Side chains at the interface of a minibinder and GreA

A phenylalanine set in a loop, right beside a glutamate, is the most distinctive residue of this site on the transcription elongation factor GreA from Bacillota. The site also takes in a loop rich in proline and glycine and several aliphatic side chains.

The target sequence is: MEAKEILVTEAGYKELVDELEYRKTKLRKEISERIKGALQEGDLSENAEYHESKEEQNKNESRIIVLEHTLKYTKIVKHNEKKKDTVQIGSRVKIEDLEFDEILELSIVGATEADPVTGKISNVSPLGSALLGKKKGVTVSVDSPGGVVKYEILEVN

The starting design, a helical minibinder of 83 residues, is: MSEKERMEAEFKAYAEAFEKLSRKARALADDPELAEIIEGFKPIKNIFFFIADPPEETVRELLETLKELYARLQELYERLKAQ

Predicted structure:
């Protein structure tokens, strides 16, 4: 794996640290207790609780490895308060989809923090990258496999 | 060109066709089923703007869904034309 800096906000960094701590302590212990409980029930080859708990253990340990690697290469990017009117990582933006007359409220975050369901879009996604560096009132044209859509920036916070 | 890239290109072609046909259908009538079909299209189109590199299986599912929506739109359009 090539060593690349992983850009996150301060909030994103804290979330990664909190997840790692939870998985290394509480979750690991809970899974271990479930495995111990399953072992007390006898024949393990047909024990669904044992197999499910082992699968959970493997997933948790794999995620821990990923989180430790991510945090090792993480660089915190801070919001520049003097350029508050310009879209940057950490900005909350209100935009209008000009094709459907739909207003969207989105947060621009690093790739590891992206969550489309909560409106957190990656700075390297087609929309996120097109918005970076732009100001209120600017219309951007975004090209992606979904087509070409124009968005107008209504607010930058 | 990878299978994922081929599916993404196909999605774009269908999305453009969908948008053109939906505009034609809106010109014929203000139909509630048309509005429903368009509302179904918005979220699948939006995924490509929000996610930098969707997994191949996600791309496949989005393409299949779009093809189903497009077929519904074609059928609706033909009904609207016949009126």
């Amino acid at each position: 794996m090539e060593a690349k800096e992983i850009l996150v906000t301060e909030a994103g960094y804290k979330e990664l640290v909190d997840e790692l701590e939870y998985r290394k302590t509480k979750l690991r212990k809970e899974i271990s207790e479930r495995i111990k409980g399953a072992l007390q029930e006898g024949d393990l080859s047909e024990n669904a609780e044992y197999h499910e708990s082992k699968e959970e253990q493997n997933k948790n340990e794999s995620r821990i490895i990923v989180l430790e690697h991510t945090l090792k290469y993480t660089k915190i990017v801070k919001h520049n308060e003097k350029k508050k009117d310009t879209v940057q990582i950490g900005s909350r933006v209100k935009i209008e989809d000009l094709e459907f007359d739909e207003i969207l409220e989105l947060s621009i975050v690093g790739a590891t923090e992206a969550d489309p369901v909560t409106g957190k879009i990656s700075n390297v996604s087609p929309l996120g990258s097109a918005l970076l560096g732009k100001k209120k009132g600017v219309t951007v044209s975004v090209d992606s496999p979904g087509g070409v859509v124009k968005y107008e920036i209504l607010e930058v916070n | 060109m990878s299978e994922k890239e081929r599916m993404e290109a196909e999605f774009k072609a269908y999305a453009e066709a969908f948008e053109k046909l939906s505009r034609k259908a809106r010109a014929l009538a203000d139909d509630p089923e048309l509005a429903e079909i368009i509302e179904g299209f918005k979220p699948i189109k939006n995924i490509f703007f929000f996610i930098a590199d969707p997994p191949e299986e996600t791309v496949r599912e989005l393409l299949e869904t779009l093809k189903e929506l497009y077929a519904r739109l074609q059928e609706l359009y033909e009904r609207l034309k016949a009126q």

All structures and outcomes here are computed, so each verdict rests on a predicted interface and not on an experiment. Every mutant makes one substitution in the binder and is compared with the working design, the best sequence so far, which at first is the starting design.

1. Lysine 12, in helix 1, goes to tryptophan. The lysine forms a salt bridge with target Asp143 and lies against Pro145, with which it shares a backbone hydrogen bond. With tryptophan, the predicted association seems to deteriorate. No reliable placement emerges, but losing the charge pair is a plausible cause.

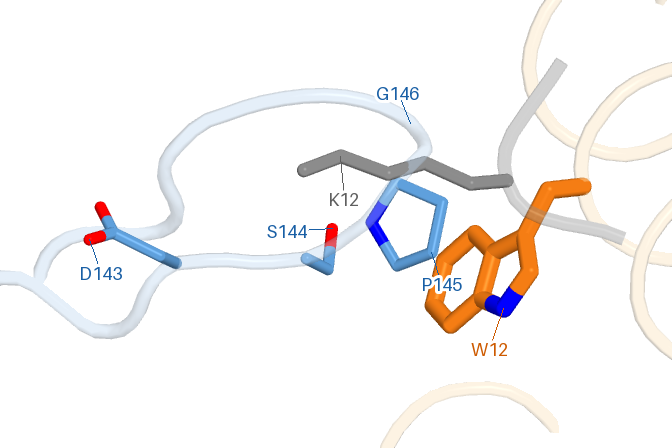
Lysine 12 (gray) to tryptophan (orange), with target Asp143, Ser144, Pro145 and Gly146 in blue. These views use one predicted model apiece and draw its polar contacts as dashes; the text counts only contacts that most of the models share.

2. Lysine 42, which rests against target Phe100 from helix 2, goes to tyrosine. Swapping in tyrosine is expected to leave a much weaker binder. Its contacts are uncertain, though offering a ring to an aromatic neighbour is apparently not enough.

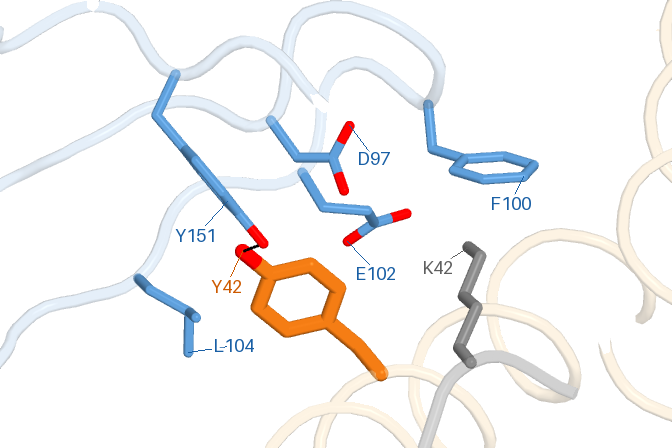
Lysine 42 to tyrosine, with target Asp97, Phe100, Glu102, Leu104 and Tyr151.

3. Lysine 42, the same neighbour of target Phe100, goes to isoleucine. In this mutant, modelled recognition is far poorer, and the binder has no dependable position. A short, branched side chain may lack the reach and charge that suit the acidic surroundings of Phe100.

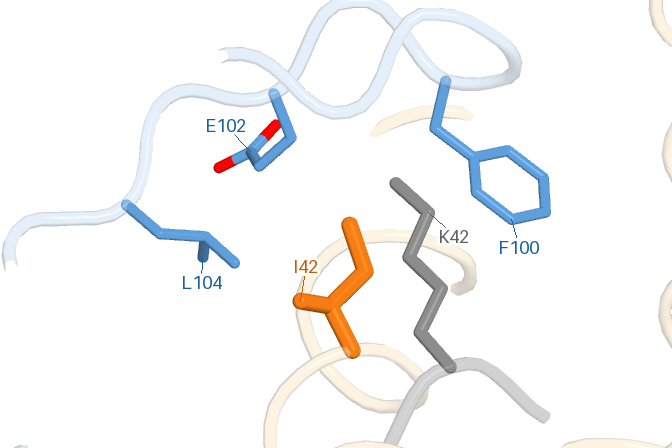
Lysine 42 to isoleucine, with target Phe100, Glu102 and Leu104.

4. Lysine 12, the partner of target Asp143 and Pro145, goes to arginine. With arginine in place, predicted binding is much weaker than for the working design. Arginine keeps the positive charge, and with no trustworthy pose to inspect, the contacts leave this loss unexplained.

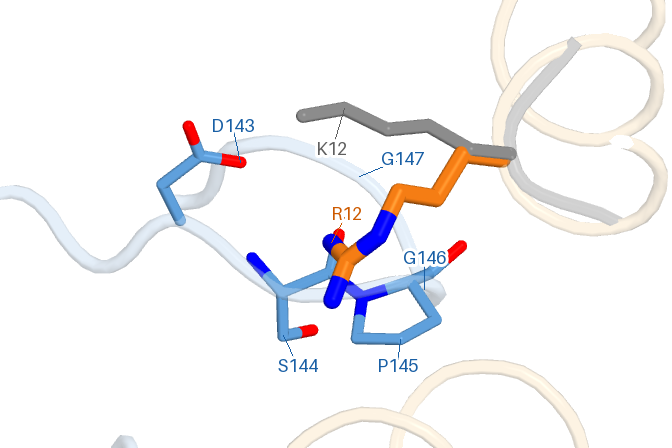
Lysine 12 to arginine, overlaid on the earlier pose, with target Asp143 through Gly147.

5. Phenylalanine 11, in helix 1, lies against target Pro145 and Gly146 and goes to leucine. What follows for computed binding is impairment. The new arrangement is unresolved, but leucine may cover this loop less well than a flat ring does.

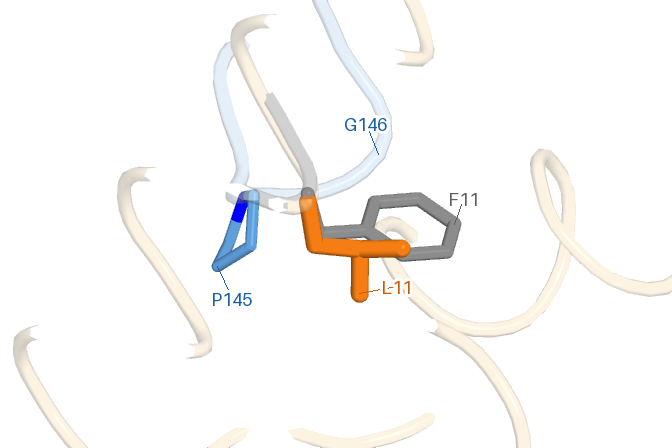
Phenylalanine 11 to leucine, overlaid on the earlier pose, with target Pro145 and Gly146.

6. Phenylalanine 49, in helix 2, goes to arginine. The phenylalanine touches target Val142, Ser144, Gly146 and Val149, while its backbone hydrogen bonds to Ser125 and Leu127. With arginine, the modelled association seems to worsen, and no firm pose results. A charged group probably fits poorly between the valines.

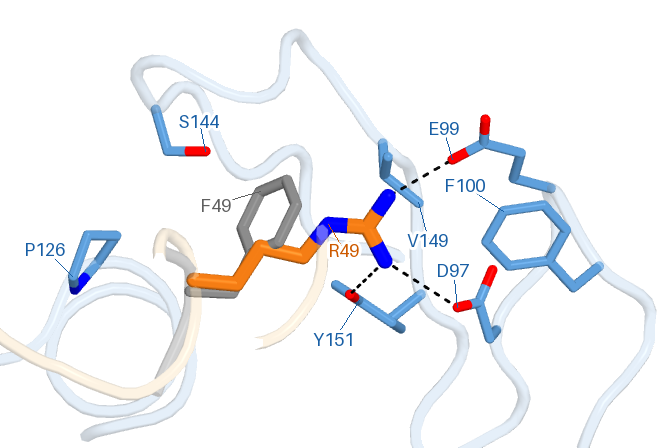
Phenylalanine 49 to arginine, with target residues including Asp97, Phe100, Ser144 and Val149.

7. Lysine 45, in helix 2, goes to glutamine. The lysine runs alongside target Phe100, Gly146 and Val149. This swap is predicted to leave a far weaker binder. Its contacts cannot be assigned, but glutamine is shorter and neutral, and either property could matter beside an acidic loop.

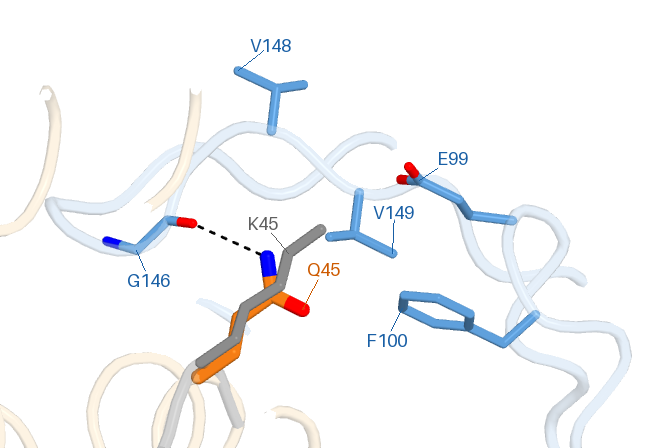
Lysine 45 to glutamine, with target Glu99, Phe100, Gly146, Val148 and Val149.

8. Alanine 52, in the loop after helix 2, sits against target Val124 and Ser125 and goes to lysine. In the lysine mutant, predicted recognition is much poorer. The binder is not placed with any certainty, perhaps because this spot has little room for a long side chain.

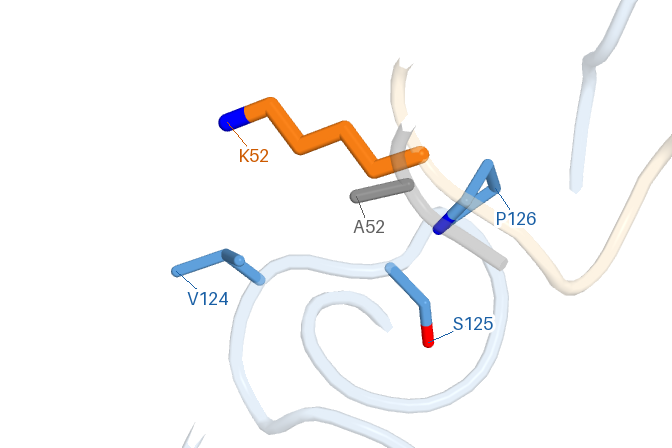
Alanine 52 to lysine, overlaid on the earlier pose, with target Val124, Ser125 and Pro126.

9. Phenylalanine 49, whose contacts include target Val142 and Val149, goes to aspartate. With aspartate in place, computed binding is far weaker than for the working design, and the pose is doubtful. Both charges have now fared badly here, which suggests a need for nonpolar bulk.

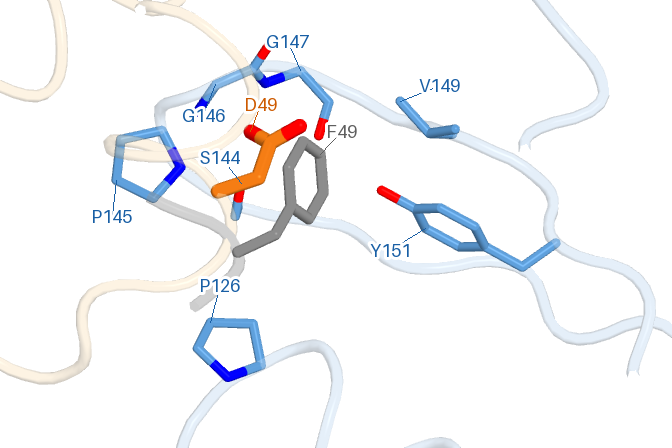
Phenylalanine 49 to aspartate, overlaid on the earlier pose, with target residues including Ser144, Gly146 and Val149.

10. Alanine 52, next to target Val124 and Ser125, goes to phenylalanine. The predicted consequence for binding is severe impairment, with no credible set of contacts. Since a charged chain and an aromatic ring both do poorly, size is the likely problem.

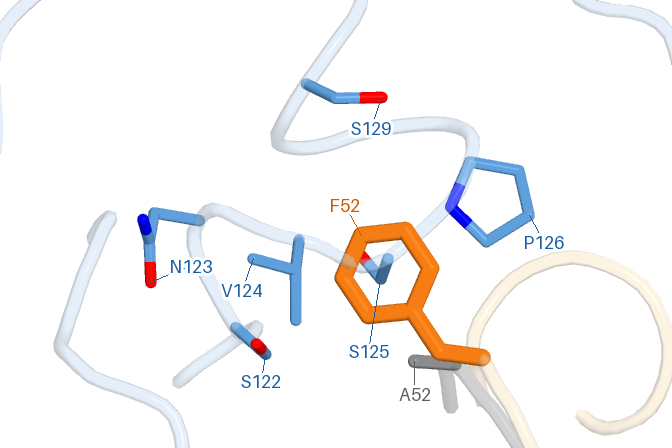
Alanine 52 to phenylalanine, overlaid on the earlier pose, with target Ser122 through Pro126 and Ser129.

11. Isoleucine 51, a loop residue touching target Pro116, goes to lysine. With lysine, the computed association seems to deteriorate sharply. Where the lysine would lie is unclear, but it presumably makes a poor substitute for compact hydrocarbon against the proline ring.

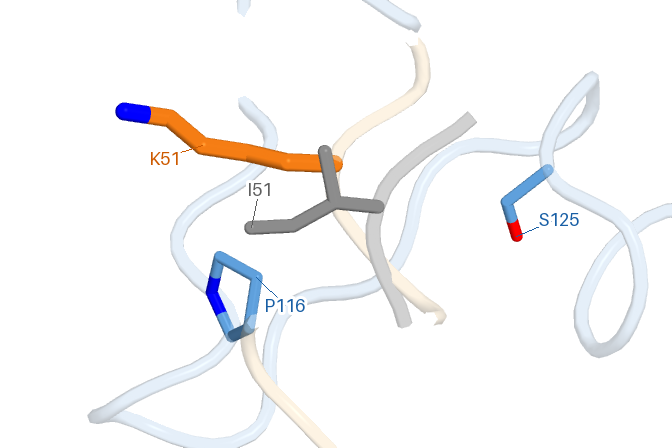
Isoleucine 51 to lysine, with target Pro116 and Ser125.

12. Phenylalanine 50, at the end of helix 2, goes to glutamine. The ring nestles among target Leu106, Pro116, Ile121 and Leu127. Swapping in glutamine is expected to leave a much weaker binder. No settled pose appears, and an amide would probably find no hydrogen bond partner among these nonpolar side chains.

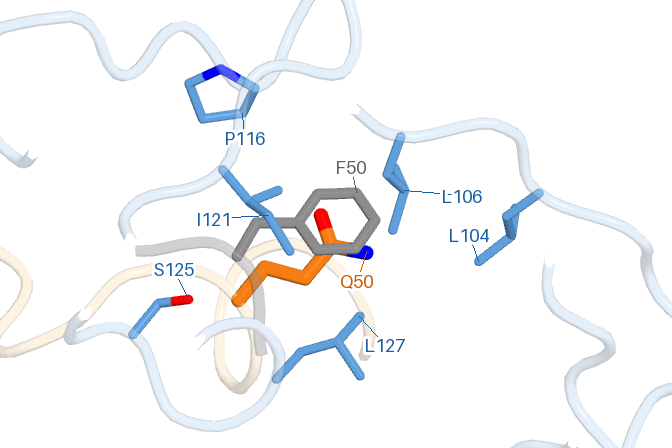
Phenylalanine 50 to glutamine, overlaid on the earlier pose, with target residues including Leu106, Pro116, Ile121 and Leu127.

13. Phenylalanine 48, in helix 2, covers target Pro145 and Gly146 and goes to alanine. In the alanine mutant, modelled recognition is far poorer. The geometry is uncertain, but a methyl group likely leaves bare the loop surface that the ring covered.

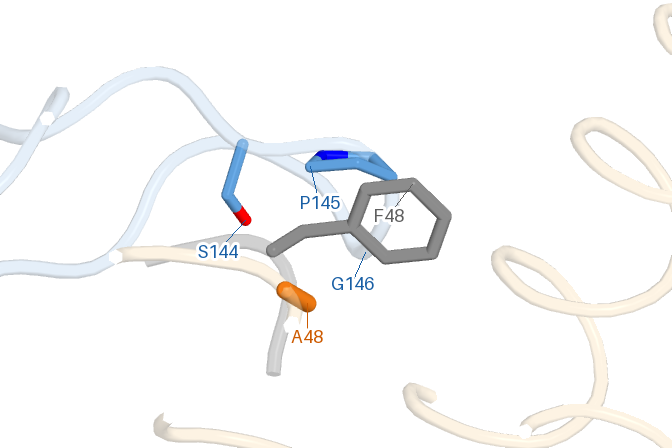
Phenylalanine 48 to alanine, with target Ser144, Pro145 and Gly146.

14. Phenylalanine 48, over the same target proline and glycine, goes to glutamine. With glutamine in place, predicted binding is weaker than for the working design, again without a reliable pose. The loss is milder than with alanine, so bulk may replace part of what the ring provides.

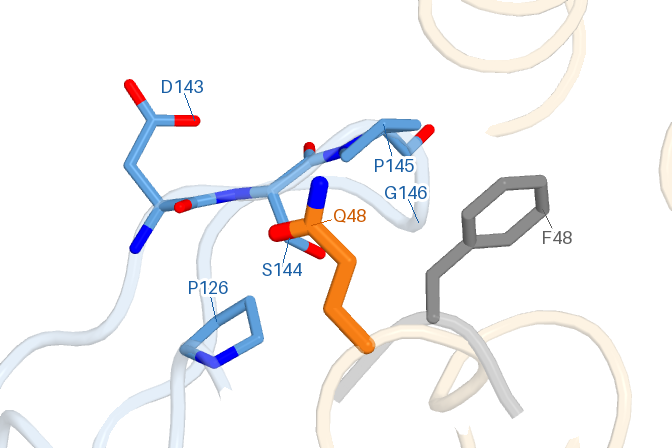
Phenylalanine 48 to glutamine, overlaid on the earlier pose, with target Pro126 and Asp143 through Gly146.

15. Lysine 42, against target Phe100, goes to methionine. What follows for computed binding is a large impairment, and the contacts are undetermined. Methionine resembles lysine in shape, so the positive charge, missing from all three replacements, is probably what matters near target Glu102.

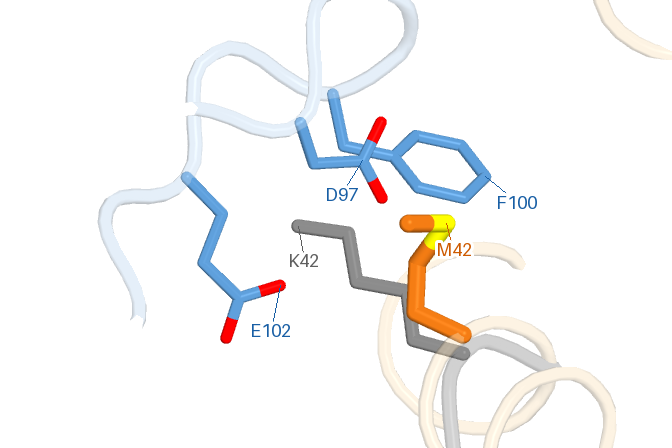
Lysine 42 to methionine, overlaid on the earlier pose, with target Asp97, Phe100 and Glu102.

16. Leucine 62, in helix 3, has no lasting contact with the target and goes to alanine. With alanine, the predicted association seems to improve greatly, and this mutant replaces the start as the working design. Ala62 makes no consistent contact either. Elsewhere, binder Phe11 loses its contact with target Pro145, and binder Phe49 its backbone hydrogen bond to target Ser125. These changes do not explain the gain, although a smaller side chain might let the helices settle differently.

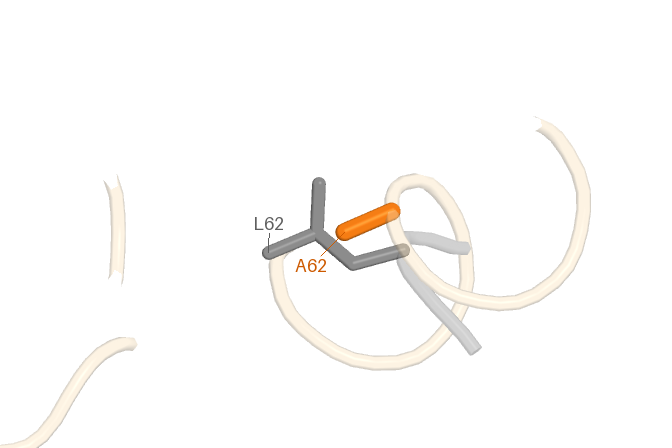
Leucine 62 to alanine, with no target residue near enough to be drawn.

17. Glutamate 75, also in helix 3 and without a regular target partner, goes to alanine. Swapping in alanine is predicted to leave a stronger binder, so the working design now carries Ala62 and Ala75. The new alanine stays out of the interface. Relative to mutant 16, binder Arg23 gains a salt bridge with target Glu99, binder Glu19 meets target Phe100, and binder Lys12 gains the backbone hydrogen bond with target Pro145 also seen at the start. Binder Lys42 loses a salt bridge with target Glu102. The effect is presumably indirect, perhaps through a steadier helix or less negative charge on a binder facing an acidic site.

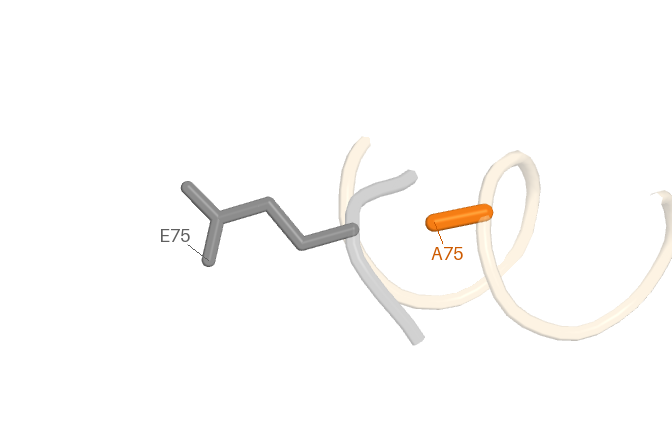
Glutamate 75 to alanine, with no target residue near enough to be drawn.

18. Glutamate 19, in helix 1, goes to tyrosine. The glutamate touches target Phe100 and lies near the like charge of Glu99. In the tyrosine mutant, modelled recognition is better, and the substitution joins the working design. Tyr19 lies against target Glu99, Phe100 and Val149 and hydrogen bonds to the backbone of Gly146. Relief of repulsion, broader packing and the new bond may all contribute, and this one mutant cannot separate them.

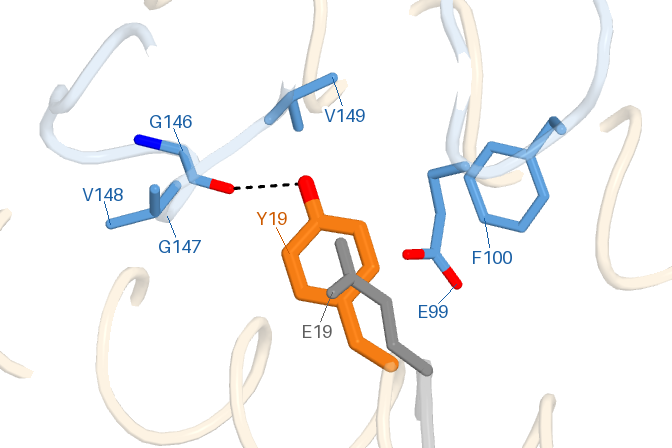
Glutamate 19 to tyrosine, with target Glu99, Phe100 and Gly146 through Val149.

19. Lysine 12 goes to arginine, this time in the updated working design. The lysine pairs with target Asp143, shares a backbone hydrogen bond with Pro145, and touches Pro145 and Gly147. With arginine in place, predicted binding is about the same as for the working design, so lysine stays. Arg12 keeps all these contacts and adds a hydrogen bond to the backbone of target Ser144, to no evident benefit. The contrast with mutant 4 suggests that a more secure interface can absorb a change that a marginal one cannot.

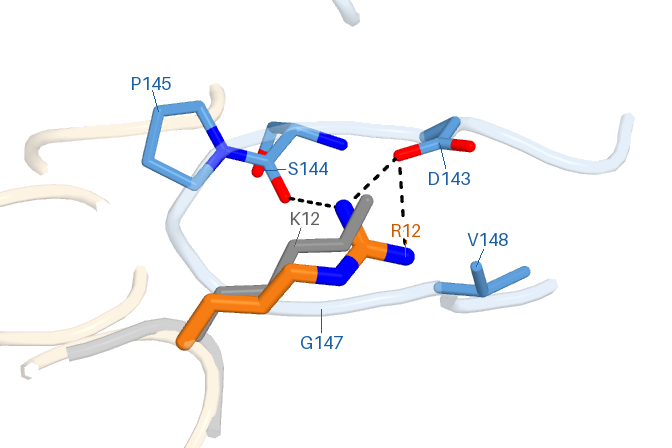
Lysine 12 to arginine, with target Asp143, Ser144, Pro145, Gly147 and Val148.

The best design overall is mutant 18, which combines leucine 62 to alanine, glutamate 75 to alanine and glutamate 19 to tyrosine. Its interface is modelled with confidence, and its predicted binding is far better than that of the start.

Its sequence is: MSEKERMEAEFKAYAEAFYKLSRKARALADDPELAEIIEGFKPIKNIFFFIADPPEETVREALETLKELYARLQALYERLKAQ

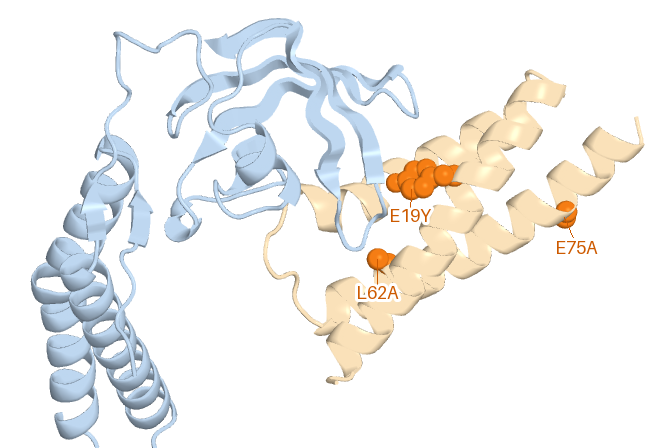
The whole final complex, with the target in pale blue, the binder in pale orange and the side chains that differ from the start as orange spheres.

Against this target, the predictions favor a nonpolar stretch at the end of the binder's helix 2. Phe48 covers target Pro145 and Gly146, Phe49 meets target Val142 and Val149, and Phe50 fills the patch around target Leu106, Ile121 and Leu127. In the loop that follows, they favor hydrophobic Ile51 against target Pro116 and small Ala52 beside target Val124. In helix 1, phenylalanine is preferred to leucine at position 11.

Around this core, they favor positive side chains facing the target's acids. Binder position 12 pairs with target Asp143, binder Arg23 and Arg26 with target Glu99, and binder Lys45 with target Asp97, although the two arginines are never varied. Target Phe100 is best served by lysines at binder positions 42 and 45 and by tyrosine at 19. Away from the interface, alanine is favored at 62 and 75, for reasons the contacts do not settle.

The predictions argue against shrinking the binder's phenylalanines at 11 and 48, putting polar or charged groups at 48 through 51, adding bulk at 52, removing the charge at 12, 42 or 45, and leaving an acid at 19 opposite target Glu99. Most of these penalties come from the starting design alone and, as position 12 shows, their size may change with the rest of the binder.